Side-chain substitutions in a minibinder against FlgN

The target is flagellar protein FlgN from Planctomycetota.

Target sequence: MTIGKKTIVNTRLAYDVAAVVKLLTRQRDLYKRLSEFSAQQAACVESGETEELLKVLSQRQYLVDALTKLNTELQPYRARWDEISGAMNGAVKLQVNGLVDEVERLLSEMLKRDDETQKKLELAKAEVGKKIHQTKKVGQVANAYRGAAMNAYAAGGGVSRYTDNRG

Starting binder sequence: MSIAEILVELRKILRKILKLLLKYTRDFRKPGDDDDLSYSIELISLIPEYKKAYAEILKAVDEDPKFEKKLKKKKKKK

Co-folded model of the target and the binder:
């Protein structure tokens, strides 16, 4: 049946379009969470809350892993992108473009924020490294200094109990 | 390697991952180059490095009783 063959092909493409929208929506949602943790990481570095910093790094590890799996699921659709995008109506194209644009914005903002955070970590690493060597010679001063100097990342974190399926 | 050095290294790996994800996102609607698989392959190779660096932090914290004790104290009070 010629009409039946066309209907089956159109149904498969409609399914592929719906699958892509679903995957891109989940991807955007995961990037929003990752961006929120990027902001929390920056705040932890500023305040020197090392315990919270390690929790944030664990959450970011989990989200990056989930995003990598989503990219794998999206790859067959991207390989056929001209065909699948050509099957989208105007409303769906706007939705898909909006999702991809939002993810690009989130990633760009995260990279900018994370670069600023990295610079602060590099500076704090150098200062804390010097003070840790002095502190090992004078244990009592080390306790007081660690409280003040550990407002940066250099204290490290106790995350052995915060395994996010990895630990 | 100190906890501080591992933290800096972990952040560098994450930056590489996010840059690849950004490039993948920018190129997502523009297929047709031979580079599609290269993003996936490079990203997949970086995830184990990130997990390894994170595992090293956990090990370093377990080997530093002063740090673990201090961290638990802050957690309970906050």
């Amino acid at each position: 049946m010629t009409i039946g063959k066309k209907t089956i092909v159109n149904t498969r493409l409609a399914y592929d379009v719906a699958a892509v929208v679903k995957l891109l929506t989940r991807q955007r949602d995961l990037y929003k969470r990752l961006s929120e943790f990027s902001a929390q990481q920056a705040a932890c570095v500023e305040s020197g809350e090392t315990e919270e910093l390690l929790k944030v790094l664990s959450q970011r590890q989990y989200l990056v892993d989930a995003l990598t799996k989503l990219n794998t699921e999206l790859q067959p659709y991207r390989a056929r992108w001209d065909e699948i995008s050509g099957a989208m109506n105007g409303a769906v194209k706007l939705q898909v473009n909006g999702l991809v644009d939002e993810v690009e914005r989130l990633l760009s903002e995260m990279l900018k924020r994370d670069d600023e955070t990295q610079k602060k970590l590099e500076l704090a690493k150098a200062e804390v490294g010097k003070k840790i060597h002095q502190t090992k010679k004078v244990g009592q001063v080390a306790n007081a200094y660690r409280g003040a100097a550990m407002n940066a990342y250099a204290a490290g974190g106790g995350v052995s109990r915060y395994t996010d399926n990895r630990g | 390697m100190s906890i501080a050095e591992i933290l800096v290294e972990l952040r560098k790996i994450l930056r590489k991952i996010l840059k690849l994800l950004l490039k993948y996102t920018r190129d997502f609607r523009k297929p047709g180059d031979d580079d599609d698989l290269s993003y996936s392959i490079e990203l997949i190779s970086l995830i184990p490095e990130y997990k390894k660096a994170y595992a090293e932090i956990l090990k370093a914290v377990d080997e530093d009783p002063k740090f673990e004790k201090k961290l638990k104290k802050k957690k309970k009070k906050k």

All structures and outcomes here are computed predictions, untested by experiment.

1. The first variant makes the binder substitutions p.Ala4Ser and p.Tyr24Asp, and is predicted to destabilize binding. Ser4 keeps alanine's contact with target Lys125. Tyr24 lies against target Asn71 and Arg78, whereas Asp24 forms a salt bridge and a backbone hydrogen bond with Arg78. The binder shifts, and its Tyr50 loses a hydrogen bond to the backbone of target Leu57, which may outweigh the new charge pair. The starting sequence remains the working design.

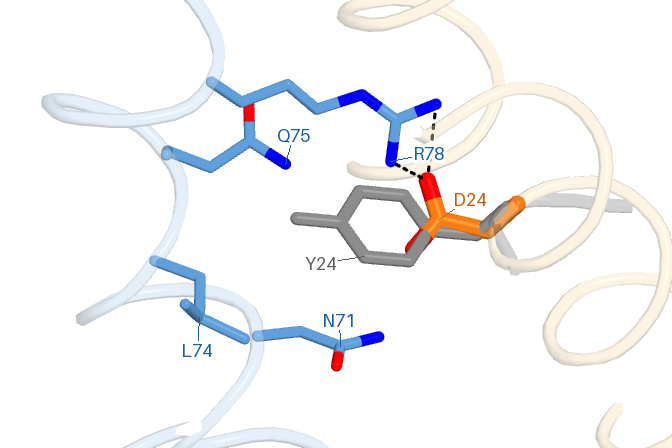
Binder p.Tyr24Asp (old side chain gray, new orange) with target Asn71 and Arg78 (blue). Here and below, any dashes link polar atoms that lie close in one sampled model; the text follows the consensus of the predictions, so the two can differ.

2. The pair p.Arg15Ile and p.Ser40Thr tightens the binder's predicted hold. In the first helix, Arg15 gives up a salt bridge with target Asp115, and Ile15 rests against target Asp114 and Gln118. Binder Arg11 gains a hydrogen bond to target Gln41, while Thr40, in the second helix, makes no lasting contact. A compact side chain may help the first helix settle, although neither substitution is tested alone. Both enter the working design.

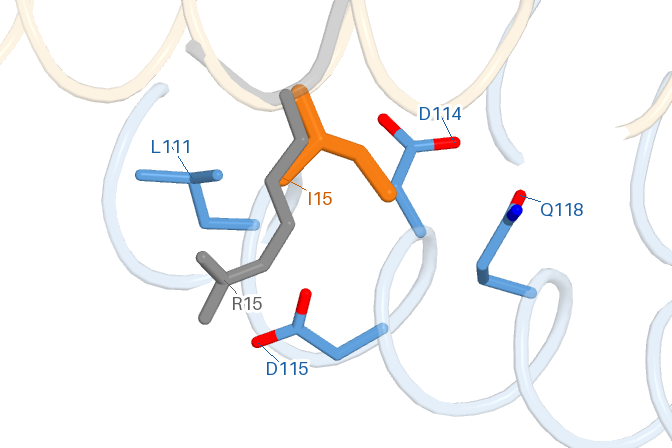
Binder p.Arg15Ile with target Asp114, Asp115 and Gln118.

3. In this model, p.Arg11Asn with p.Ile47Val appears to leave binding no better or worse. Asn11 loses arginine's salt bridge with target Asp114 but keeps hydrogen bonds to that residue's backbone and to target Gln41 and Gln118. Removing a positive charge near target Arg60 may compensate. Binder position 47 only grazes the target with either side chain. Neither substitution is kept.

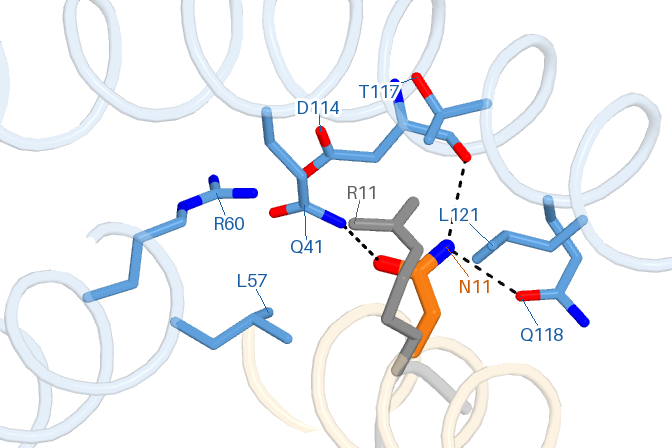
Binder p.Arg11Asn with target Gln41, Arg60, Asp114 and Gln118.

4. The variant with p.Ile15Leu, p.Leu43Gln and p.Lys51Ala loses much predicted strength against the working design. Previously, Ile15 meets target Asp114 and Gln118, Leu43 brushes target Asn71, and Lys51 forms a salt bridge with target Asp65. Alanine cannot make that bridge, but the variant cannot be placed reliably on the target, so the cause is unresolved. The working design stands.

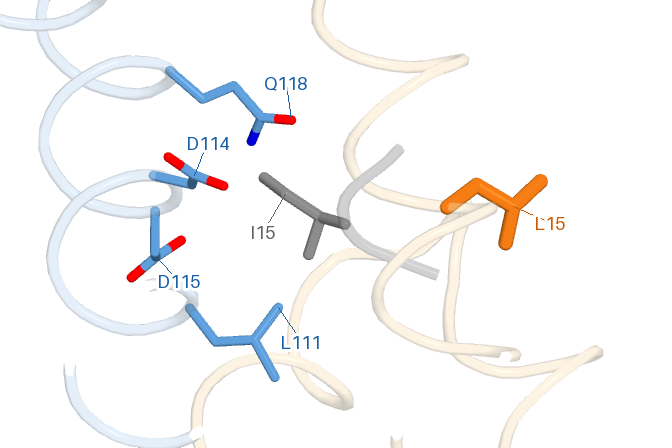
Binder p.Ile15Leu with target Leu111, Asp114 and Gln118.

5. For p.Phe28Tyr, p.Tyr39Leu and p.Glu68Ile, the computed verdict is strongly destabilizing for binding. Tyr28 retains phenylalanine's contacts with target Leu24, Leu74, Arg78 and Trp81, and adds Val100. Leu39 loses a glancing contact with target Arg78, and Ile68, in a loop, reaches target Thr50. Placing a hydroxyl in a largely nonpolar pocket may be costly, but the contacts alone do not explain the loss. The variant is discarded.

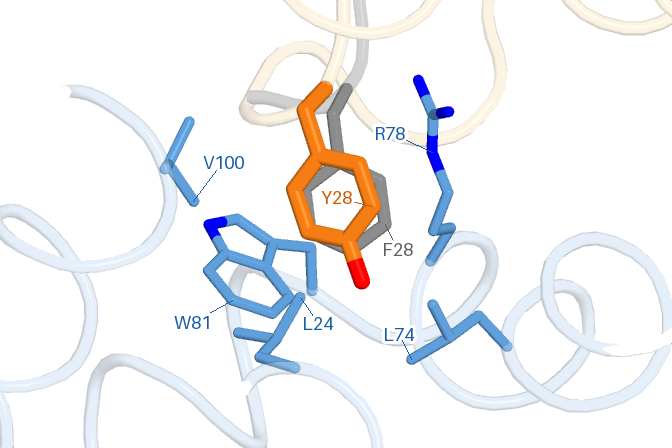
Binder p.Phe28Tyr with target Leu24, Leu74, Arg78, Trp81 and Val100.

6. Together, p.Lys12Arg, p.Arg29Glu and p.Lys74Gly loosen the predicted hold. Arg29, just past the first helix, lies against target Trp81 and Val100, hydrogen bonds to Asn97 and pairs with Asp101. Glu29 retains only faint contacts, plausibly because target Asp101 repels it. Arg12 also loses lysine's salt bridge with target Glu122, while binder position 74 has no steady partner either way. None is kept.

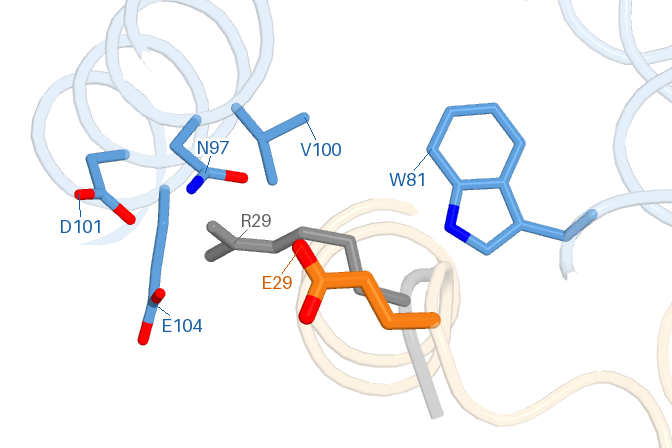
Binder p.Arg29Glu with target Trp81, Asn97 and Asp101.

7. As modelled, p.Leu43Phe and p.Ile57Glu appear to make a worse binder. In the second helix, the larger Phe43 reaches target Thr68, but Glu57 loses isoleucine's contact with target Leu54, a nonpolar partner ill suited to a carboxylate. The binder shifts, and its Tyr50 and Tyr54 lose hydrogen bonds to the target backbone. The working design is unchanged.

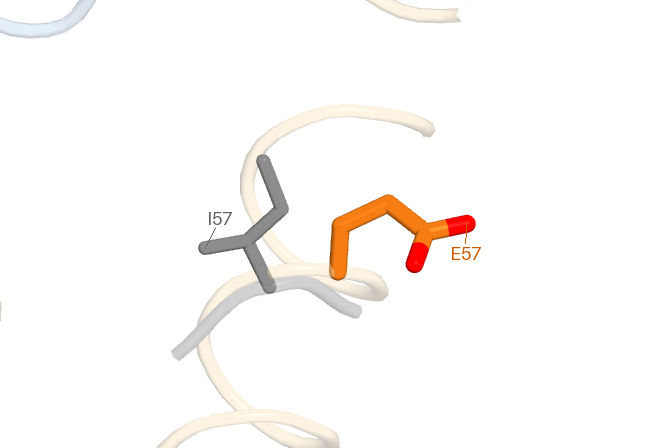
Binder p.Ile57Glu, with the old binder laid onto the new pose and no target residue near enough to draw.

8. With p.Leu10Ala, p.Lys12Gln and p.Leu21Val, the interaction loses a great deal of predicted strength. Ala10 scarcely reaches target Leu57, which leucine covers, and Gln12 cannot form the salt bridge with target Glu122. Val21 keeps target Leu107 and gains Leu111 but loses Tyr31. The binder moves, suggesting that the shorter side chains underfill the contact face of its first helix. All three are dropped.

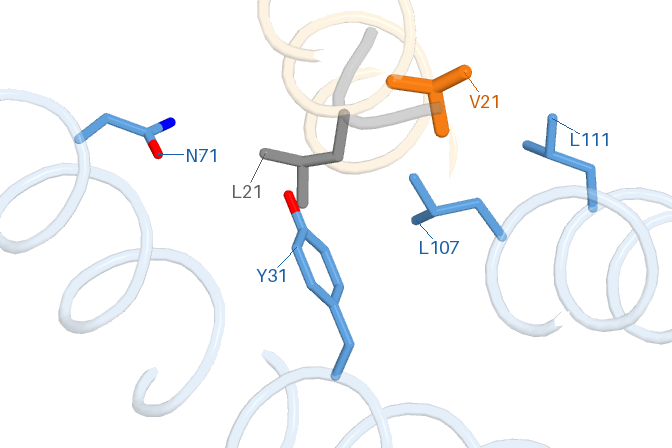
Binder p.Leu21Val with target Tyr31, Leu107 and Leu111.

9. The variant combining p.Arg29Lys and p.Tyr54Trp is predicted to destabilize binding. Lys29 preserves the salt bridge with target Asp101 but loses Trp81 and Asn97, suggesting that arginine's flat, hydrogen-bonding end offers more than charge. Trp54 touches more of the target and hydrogen bonds to its Gln61, yet the bonds from binder positions 50 and 54 to the target backbone disappear. Neither substitution is retained.

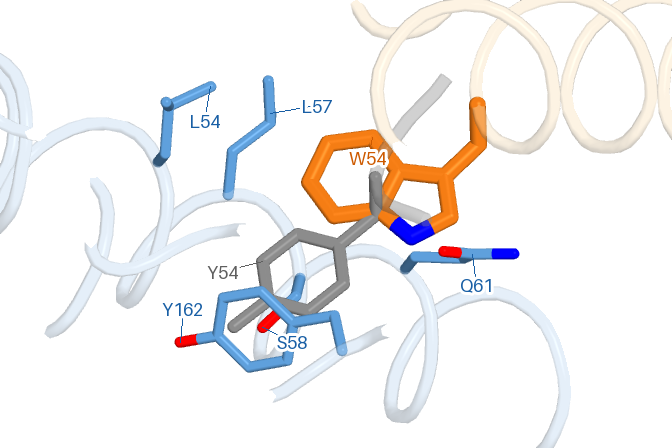
Binder p.Tyr54Trp with target Leu54, Leu57, Ser58 and Gln61.

10. The loop substitutions p.Phe67His and p.Lys75Asn leave the predicted hold as it was. His67 loses phenylalanine's contact with target Thr50, and binder position 75 has no lasting contact in either form. Elsewhere, binder Asp35 gains a salt bridge with target Arg78, and binder Ile47 meets target Val64 and Thr68, perhaps balancing the loss. The working design stands.

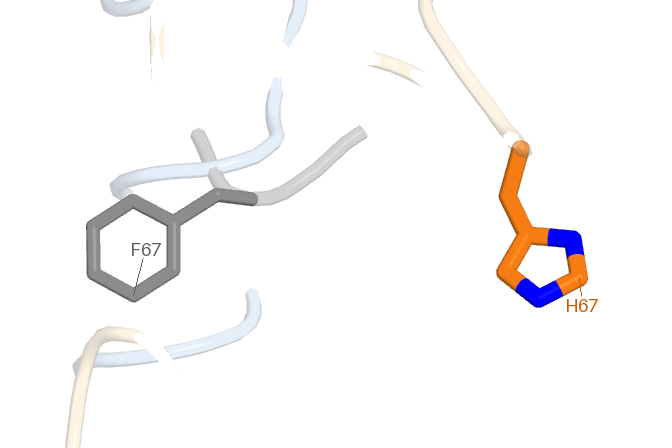
Binder p.Phe67His, with the old binder overlaid on the new pose and no target residue within drawing range.

11. In the model, p.Arg11Met, p.Leu21Met and p.Asp27Asn appear neither to help nor to harm binding. Met11 replaces arginine's polar bonds with packing against target Gln41, Asp114, Thr117 and Gln118. Met21 keeps target Tyr31 and Leu107 and adds Val64, while Asn27 preserves a backbone hydrogen bond to target Arg78. Flexible methionines seem to fill both sites adequately, even though the binder shifts. The variant is not adopted.

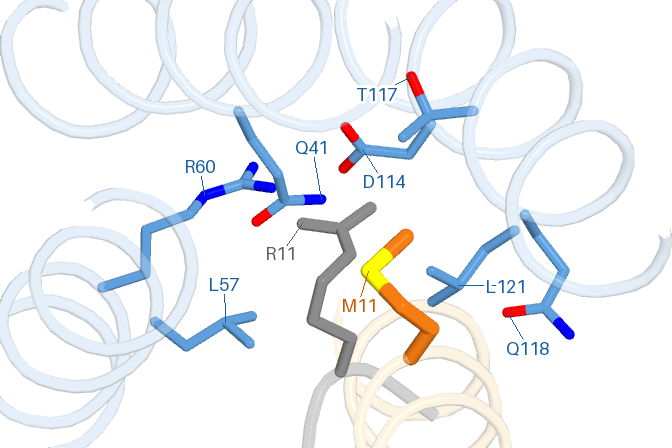
Binder p.Arg11Met with target Gln41, Asp114, Thr117 and Gln118.

12. The p.Lys19Tyr and p.Leu71Asn variant loses predicted strength sharply. Lys19 lies against target Leu111, presumably through its hydrocarbon stem, and Leu71 against target Thr50. Neither the bulky tyrosine nor the polar asparagine maintains contact, and binder Glu5 also leaves target Lys125. These losses seem modest for so large an effect. The variant is set aside.

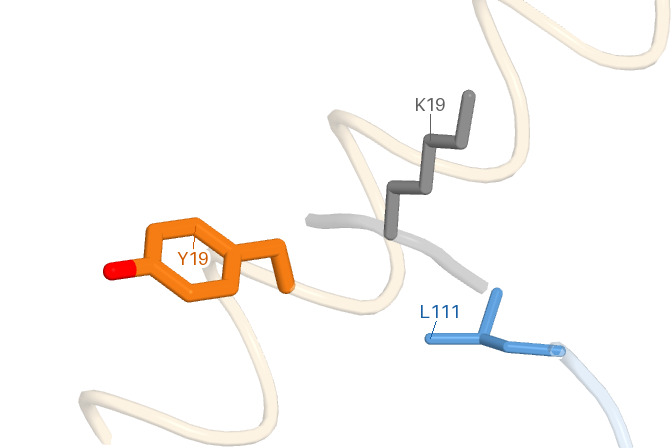
Binder p.Lys19Tyr with target Leu111.

13. For p.Leu43Lys and p.Phe67Tyr, the computed verdict is destabilizing for binding. Leu43 brushes target Asn71 and Phe67 rests on target Thr50, but neither of the more polar replacements finds a steady partner. The binder shifts, separating its Ile17 from target Val64 and breaking the salt bridge from its Asp36 to target Arg78, so the cost may be indirect. Neither is carried forward.

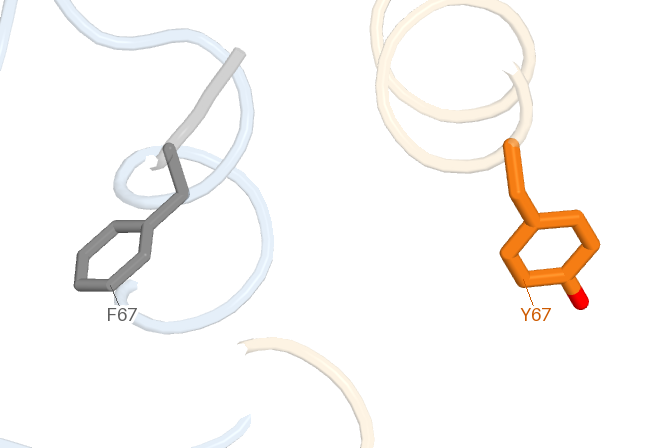
Binder p.Phe67Tyr, with the old binder superimposed on the new pose and no target residue close enough to show.

14. Together, p.Leu7Phe, p.Leu18Tyr and p.Pro31Ser leave the predicted hold far looser. In the working design, Leu7 meets target Leu53, Leu18 meets target Met110 and Leu111, and Pro31 grazes target Asp82. Aromatic rings may overcrowd the leucine sites, but the model gives no reliable arrangement in which to check this. The working design is retained.

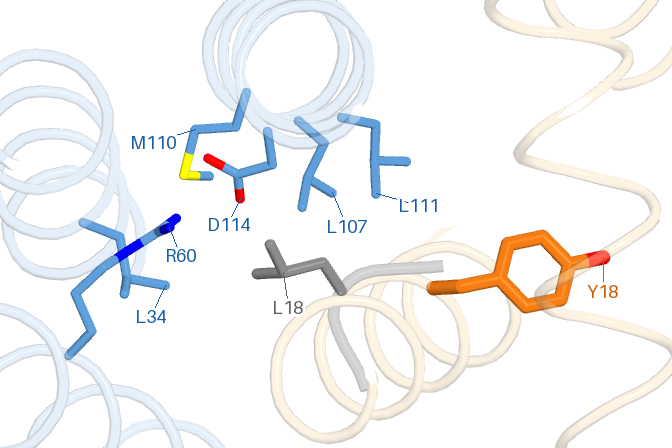
Binder p.Leu18Tyr with target Leu107, Met110 and Leu111.

15. In this model, p.Arg11Asn, p.Tyr24Leu and p.Lys70Arg appear to make a better binder. Asn11 again keeps its hydrogen bonds without placing a charge near target Arg60. Leu24 leaves target Arg78 and only brushes Asn71, which now hydrogen bonds to binder Thr40, while Arg70 has no steady contact. Binder Leu18 gains target Leu107, and binder Ile47 gains target Val64. Since variant 3 also carries Asn11 and is neutral, the smaller, uncharged Leu24 may help the second helix settle, although its effect is not isolated. All three join the working design.

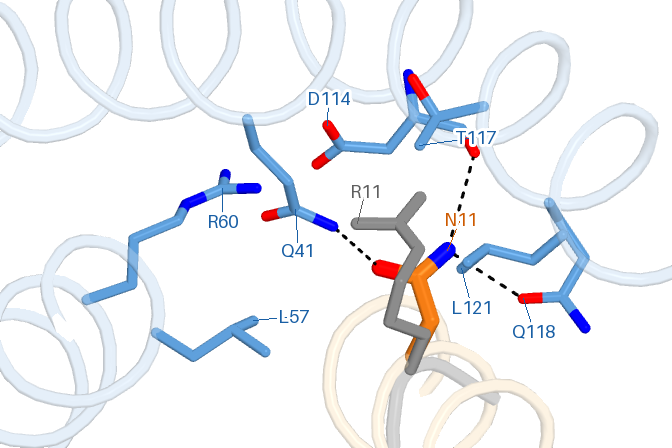
Binder p.Arg11Asn with target Gln41, Asp114, Gln118 and Leu121.

16. The variant with p.Leu14Trp, p.Ile15Asp and p.Arg70Val keeps about the predicted strength of the working design. Trp14 retains target Arg60 and extends to Leu34, whereas Asp15 loses isoleucine's contacts with target Asp114 and Gln118. Binder Asn11 loses its hydrogen bonds, and Val70 has no steady partner. The larger ring, along with a new hydrogen bond from binder Tyr50 to target Arg60, may offset these losses. The variant is not kept.

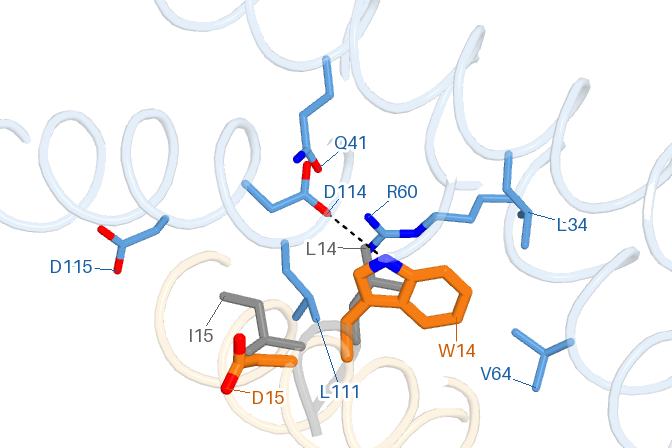
Binder p.Leu14Trp and p.Ile15Asp with target Leu34, Arg60, Leu111 and Asp114.

The best design overall is variant 15, which is predicted to bind far better than the start. It carries p.Arg15Ile and p.Ser40Thr from variant 2, together with p.Arg11Asn, p.Tyr24Leu and p.Lys70Arg.

Final binder sequence: MSIAEILVELNKILIKILKLLLKLTRDFRKPGDDDDLSYTIELISLIPEYKKAYAEILKAVDEDPKFEKRLKKKKKKK

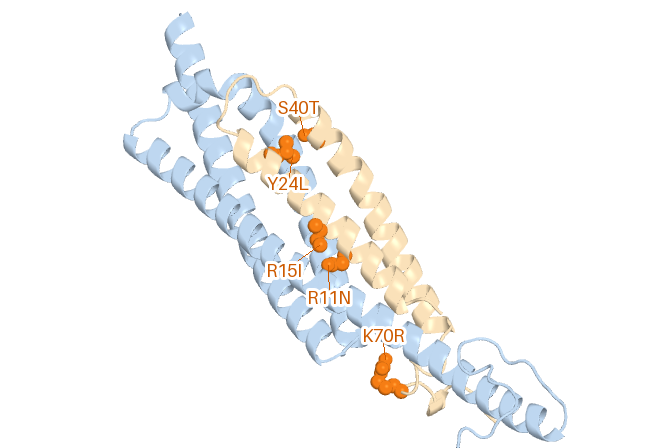
The final complex, with the target pale blue, the binder pale orange and side chains differing from the start as orange spheres.

Against FlgN, the predictions favor a first helix with a well-filled aliphatic face. Binder Leu7, Leu10, Ile17, Leu18, Leu21 and Leu22 cover target Tyr31, Leu53, Leu57, Val64, Leu107 and Leu111, while binder Phe28 sits among target Leu24, Leu74 and Trp81. Binder position 11 accepts asparagine, arginine or methionine in the combinations tried, and isoleucine at position 15 accompanies a gain. In the second helix, Tyr50 and Tyr54 bond to the target backbone, and nonpolar Ile57 meets target Leu54. Charges are matched, with binder Lys12, Arg26, Arg29, Asp36 and Lys51 facing target Glu122, Glu104, Asp101, Arg78 and Asp65, respectively.

The predictions disfavor variants that shorten binder Leu10 and Leu21, put aromatic rings at positions 7, 18 or 19, add a hydroxyl to Phe28, introduce acids at 24 or 57, or replace Lys12, Arg29 or Lys51. Because these substitutions come in combinations, each individual caution is an inference.